# Fitting a minibinder to valyl-tRNA synthetase modifier

A lone tryptophan sits in a largely helical patch on our target, valyl-tRNA synthetase modifier, among nonpolar side chains and a few charged ones. Here we follow variants of an 89-residue minibinder modelled against that patch. All structures and outcomes are computed predictions, plausible but untested by experiment.

Target sequence: MQCLTHVMKLVAVLSTLLYLSNPLAASLVVDENYCNGVALIAHATAEARQRKTPILQWEENLRSLKGYGVKNKDNVLYNVLPAAIKEVHVVYSRRQSPRDAYVTSFKTCMDNNYGKAVVVK

Starting binder: MIDLIAERVGKYSPEAGAEVKRRLEAAKTAEEVKAVYSYLERVLPGIFREDEFLFRLFVLELLANFPPEERSEVLEEMAEALERARRRR

Structure prediction before any mutation:
């Protein structure tokens, strides 16, 4: 009992210190709008593959998306880029149509990630 | 991205959504896509400031369909126009 109580106090203090020392680190709960954003990038990825854009060039194009951004952190496409870039190789290797890439990516995101928290960079 | 852009614009104005679809389907250059962007700034003032998602759809259209040497200046001009619009508010 007392050992468990001290451990609980230490965990609570550490959690509080981490929260206070990392103020306003934004996090986003994956919702339908997030998954739609991931799927929209998958759609564009399939379009790029159809135009025969080399995969590494397309990944770099996606990373440049942040360079055209504005300061509004609410833009879902900005927030989903890390997840969407991870899907590029899948979309290219499967040779998906833009519609199939959208549908598959949206369903996978909703099935696997809905409700989970992600850190917004 | 044309159908997604037109659908989203259409929620603000069905007439603008239809015009955007027609013009983007006919567009052969990044400058023609920019002209559609400018059209929307004129007929729906503030739309890109209020709907950054729509701004990003235009960026994705340019990235997916035009090479860097054609699209780069267009993308920079669009981003600068958005920044100017944000400062006016």
């Amino acid at each position: 009992m007392q050992c468990l109580t001290h451990v609980m106090k230490l965990v609570a203090v550490l959690s509080t210190l981490l929260y206070l020392s990392n103020p306003l680190a934004a996090s986003l709960v994956v919702d339908e709008n997030y998954c739609n954003g991931v799927a929209l990038i998958a759609h564009a990825t399939a379009e790029a593959r159809q135009r025969k854009t080399p995969i590494l060039q397309w990944e770099e194009n996606l990373r440049s998306l942040k360079g055209y951004g504005v300061k509004n952190k609410d833009n879902v496409l900005y927030n989903v880029l890390p997840a969407a870039i991870k899907e590029v190789h899948v979309v290219y290797s499967r040779r998906q149509s833009p519609r199939d890439a959208y549908v598959t990516s949206f369903k996978t995101c909703m099935d696997n990630n809905y409700g989970k928290a992600v850190v917004v960079k | 991205m044309i159908d997604l852009i037109a659908e989203r614009v259409g929620k603000y104005s069905p007439e603008a959504g239809a015009e955007v679809k027609r013009r983007l389907e006919a567009a052969k250059t990044a400058e023609e896509v920019k002209a559609v962007y400018s059209y929307l700034e004129r007929v729906l003032p503030g739309i890109f400031r209020e709907d950054e998602f729509l701004f990003r759809l235009f960026v994705l259209e340019l990235l997916a369909n035009f090479p860097p040497e054609e699209r780069s200046e267009v993308l920079e001009e669009m981003a600068e126009a958005l920044e100017r619009a944000r400062r006016r508010r």

The binder's fourth helix lies across target L40, A44, L77 and the tryptophan, W58, while its fifth helix meets target N61, Y68 and V70. Mutations are always in the binder, and each variant is built on and compared with the best design so far.

## 1. What does V59M do in the fourth helix?

Prediction: V59M ranks about the same, so valine stays. Valine rests against target L65 and Y68, while methionine keeps Y68 and trades L65 for L77, apparently an even exchange.

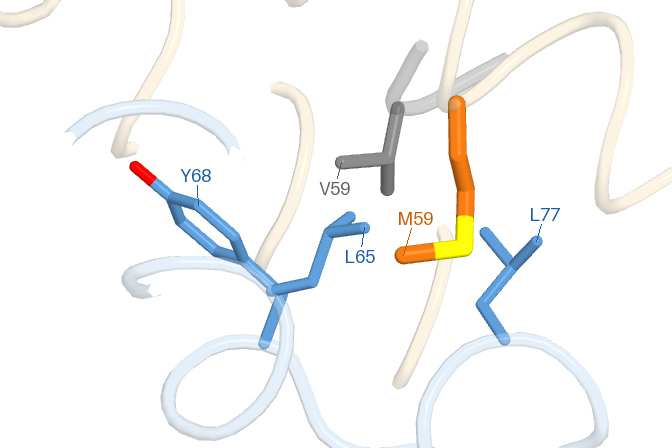
V59M beside target L65, Y68 and L77, with the old side chain gray, the new one orange and target residues blue. These views use one predicted model apiece and draw its polar contacts as dashes; only those that persist from model to model count as bonds in the text.

## 2. How does L75R affect the fifth helix?

Prediction: L75R ranks worse. Leucine lies against target Y68, and with arginine the binder has no reliably predicted placement. A charged group is probably a poorer cover for this ring.

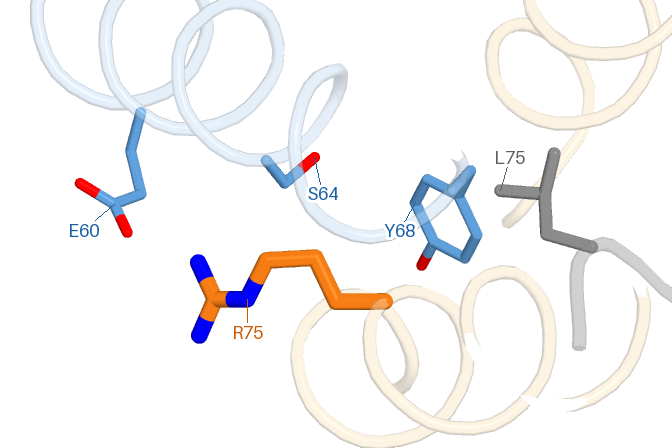
L75R laid onto the earlier pose, near target E60, S64 and Y68.

## 3. What about R86Y, near the binder's end?

Prediction: R86Y ranks better and is carried forward. Arginine leans on target V70, whereas tyrosine only grazes target N72. Elsewhere, binder N65 gains a hydrogen bond to target E47. The tyrosine's own contacts do not explain the improvement.

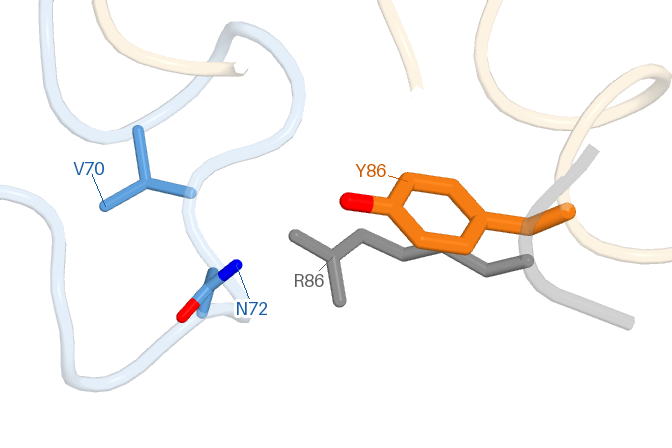
R86Y with target V70 and N72.

## 4. What happens when L63E puts a charge by the tryptophan?

Prediction: L63E is computed to be strongly unfavorable. Leucine sits against target W58 and N61, while glutamate leaves the binder's placement uncertain. Burying a carboxylate there likely costs too much lost hydration.

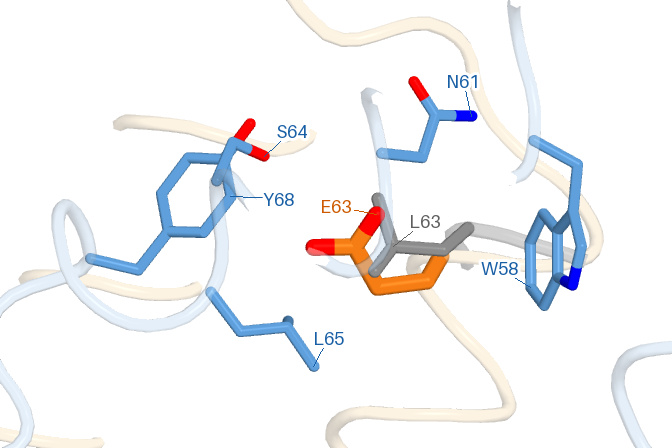
L63E among target W58, N61, S64, L65 and Y68.

## 5. How does the shorter side chain of L60A fare?

Prediction: L60A ranks far worse. Leucine reaches target I41 and A44, and with alanine no dependable arrangement emerges. A single methyl group probably leaves this nonpolar space underfilled.

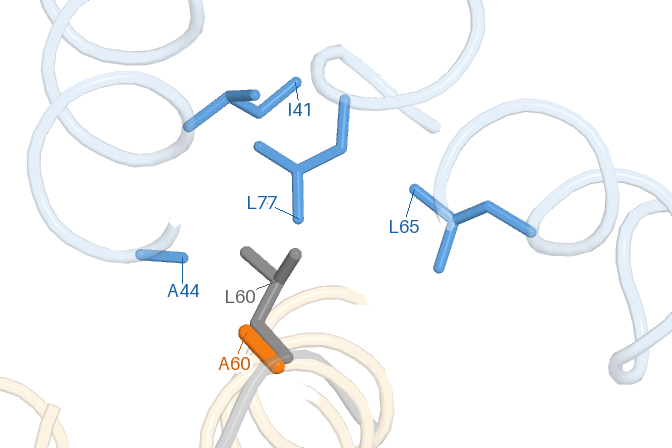
L60A overlaid on the earlier pose, with target I41, A44, L65 and L77.

## 6. What does reversing a charge with R71E do?

Prediction: R71E is computed to be unfavorable. Arginine hydrogen-bonds to target N61, which glutamate hardly reaches. The shorter side chain seems unable to replace that bond.

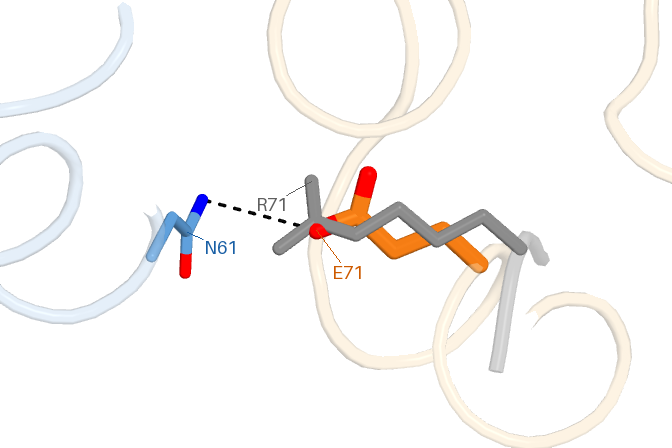
R71E next to target N61.

## 7. How do L63A, A64N and S72D act together?

Prediction: L63A, A64N and S72D together rank far better and are carried forward. Position 63 draws back to light contact with target W58, N61 and L65. At 64, asparagine keeps alanine's contacts with target A44 and W58, and adds hydrogen bonds to target E47 and, through the backbone, R51. At 72, where serine has no steady partner, aspartate forms a salt bridge with target K66 and a hydrogen bond to target Y68.

The binder also shifts, ending a close approach between its E61 and the similarly charged target E47. No single mutation can take the credit.

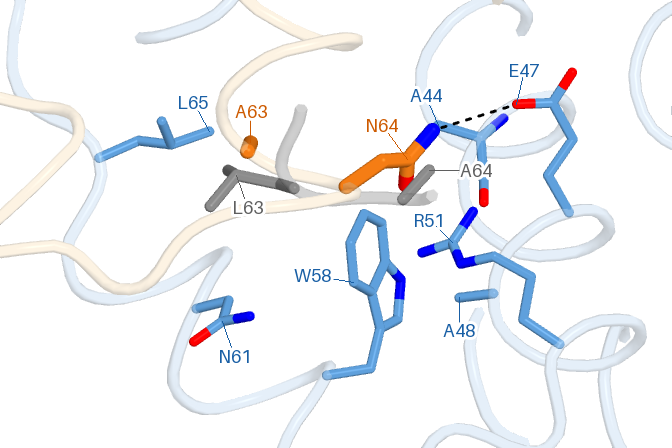
A64N and L63A near target A44, E47, R51, W58 and N61.

## 8. What comes of removing a charge with R56M?

Prediction: R56M ranks better and joins the best design so far. Arginine makes a hydrogen bond to target N33 and a salt bridge with D74, besides touching L40, V76 and L77. Methionine gives up the polar links and settles against target G37, L40, I41 and L77. This greasy patch seems to prefer a flexible, uncharged chain.

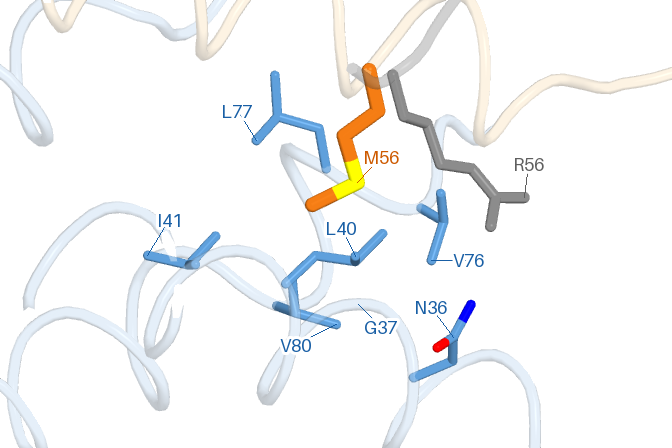
R56M among target G37, L40, I41, V76 and L77.

## 9. How does the nonpolar swap N64L fare?

Prediction: N64L is computed to be favorable and is kept. Asparagine now touches target R51 and W58 and hydrogen-bonds to R51. Leucine loses the side-chain bond, retains the backbone one, and fits against target A44, E47, A48 and W58. Broader packing probably helps, as may a new hydrogen bond from binder N65 to target R51.

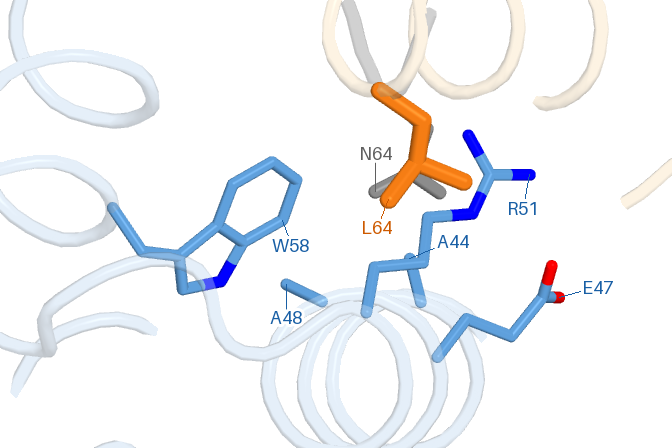
N64L with target A44, E47, A48, R51 and W58.

## 10. What does an aromatic ring do in L60F?

Prediction: L60F ranks worse. Phenylalanine keeps leucine's contacts with target I41 and A44 and adds L62, L65 and L77, so contacts alone do not explain the drop. With alanine also unfavorable, the space may be best matched to leucine's size.

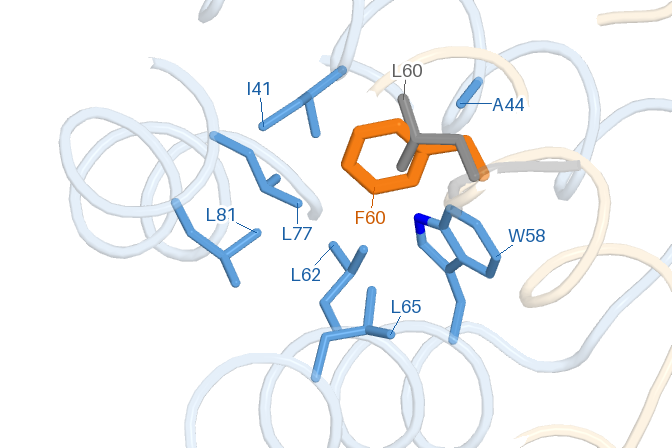
L60F among target I41, A44, L62, L65 and L77.

## 11. And the same swap one turn away, L57F?

Prediction: L57F ranks far worse. Leucine rests on target L40, but phenylalanine finds no lasting partner. The binder shifts, and its E52 loses target V76. The ring may be too bulky for the original seating.

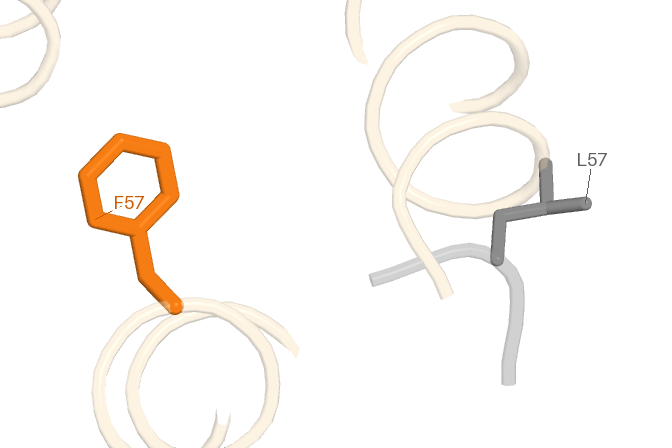
L57F with the old binder laid onto the new pose and no target residue close enough to draw.

## 12. What does L64Y do beside the tryptophan?

Prediction: L64Y is computed to be unfavorable. Compared with leucine, tyrosine loses target A44 and leans on R51, while still touching E47, A48 and W58. Binder A63 also loses its packing against W58, suggesting that the larger ring disturbs a snug fit.

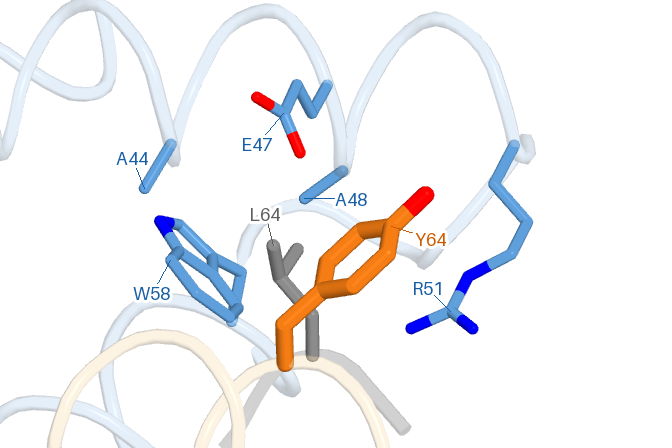
L64Y beside target A44, E47, A48, R51 and W58.

## 13. How does F53L change the start of the fourth helix?

Prediction: F53L ranks far worse. Phenylalanine spans target N33, N36, L40 and V76. Leucine holds none of them steadily, and the binder adopts a different pose. The broad ring likely anchors this end of the helix.

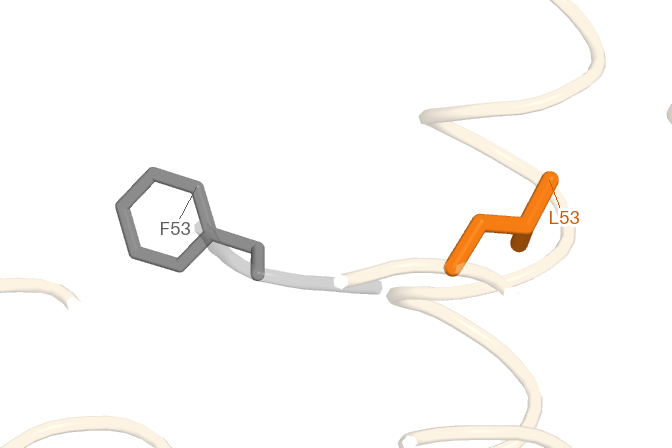
F53L with the old binder overlaid on the new pose and no target residue within drawing range.

## 14. What is the combined effect of E52S, L64N and D72E?

Prediction: With E52S, L64N and D72E, the variant ranks worse. Packing fades to a light touch between loop position 52 and target V76, and between position 72 and target Y68. Asparagine at 64 regains a hydrogen bond to target R51 but gives up A44, E47 and A48. That agrees with the earlier preference for leucine, though the effects cannot be separated here.

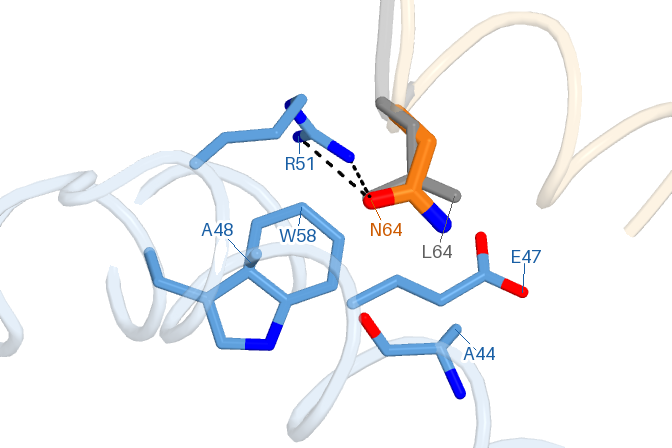
L64N near target A44, E47, A48, R51 and W58.

## 15. Does shortening an acid with E76D matter?

Prediction: E76D leaves the ranking essentially unchanged and is not kept. Glutamate brushes target Y68, while aspartate hydrogen-bonds to it. Competition from water may make that bond worth little.

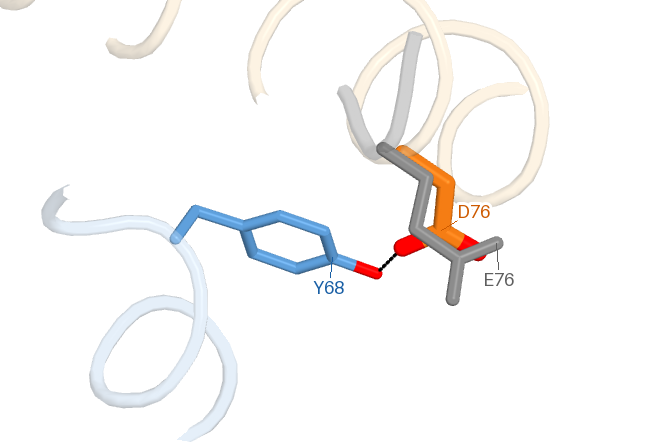
E76D beside target Y68.

## 16. What happens when D72L takes an acid away?

Prediction: D72L is computed to be roughly neutral, so aspartate stays. Both side chains lie against target Y68, and the leucine variant adds a backbone hydrogen bond to it. Charge at this position appears dispensable.

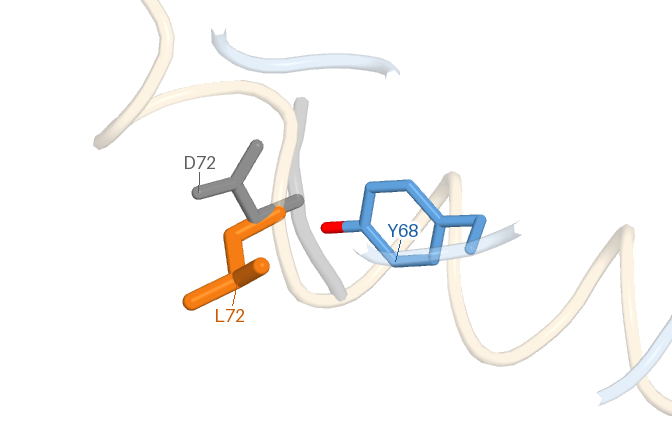
D72L next to target Y68.

## 17. What about a longer acid, D72E?

Prediction: D72E ranks about level and is not adopted. Aspartate's packing against target Y68 becomes a glancing contact with glutamate, which suggests that little depends on it.

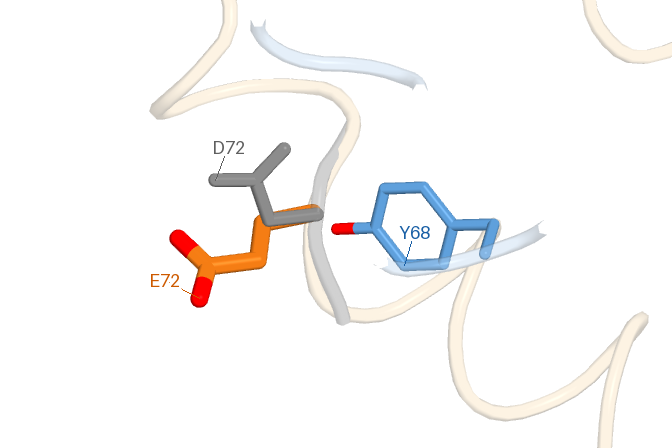
D72E with target Y68.

## 18. How do F53L, M56F and L64D combine?

Prediction: F53L, M56F and L64D together are computed to be strongly unfavorable. Leucine at 53 keeps only target N36 of the ring's partners. Phenylalanine at 56 retains methionine's contacts and adds target L40 and V80. Aspartate at 64 trades leucine's packing for a salt bridge with target R51, close to the negative charge of target E47. F53L is very unfavorable alone and may explain much of the drop, but the share of the other mutations is unknown.

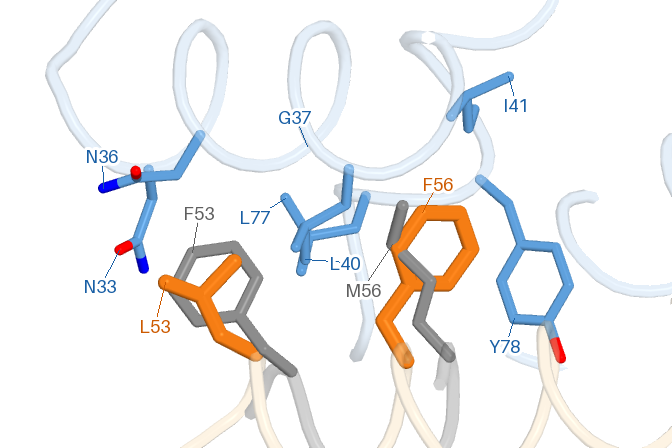
M56F and F53L among target N33, N36, G37, L40, I41 and L77.

## What this target wants from a binder

The best design overall is variant 9, which ranks far better than the start and has a confidently predicted interface. Relative to the start, it carries R56M, L63A, A64L, S72D and R86Y.

Final binder: MIDLIAERVGKYSPEAGAEVKRRLEAAKTAEEVKAVYSYLERVLPGIFREDEFLFMLFVLELALNFPPEERDEVLEEMAEALERAYRRR

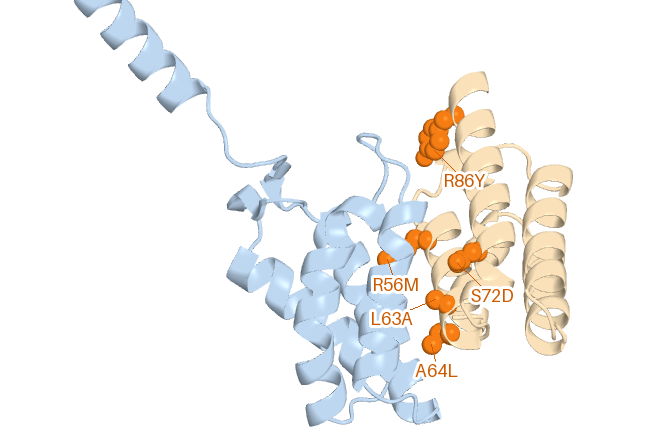
The final complex, with the target pale blue, the binder pale orange and side chains that differ from the start as orange spheres.

The predictions favor a closely fitted nonpolar face on the binder's fourth helix. That means phenylalanine at 53 across target L40 and V76, methionine at 56 against target G37, I41 and L77, and leucines at 57, 60 and 64 along the stretch from target L40 to W58. Alanine suits 63, although it appears only alongside other mutations.

On the fifth helix, they favor arginine over glutamate at 71, near target N61 and S64, and leucine over arginine at 75, against target Y68. Binder positions 59, 72 and 76 tolerate the single swaps tried.

The predictions argue against an acid at 63, aromatic rings in place of the leucines at 57, 60 and 64, and smaller side chains at 53 or 60. On this surface, matching size and shape appears to matter more than adding contacts.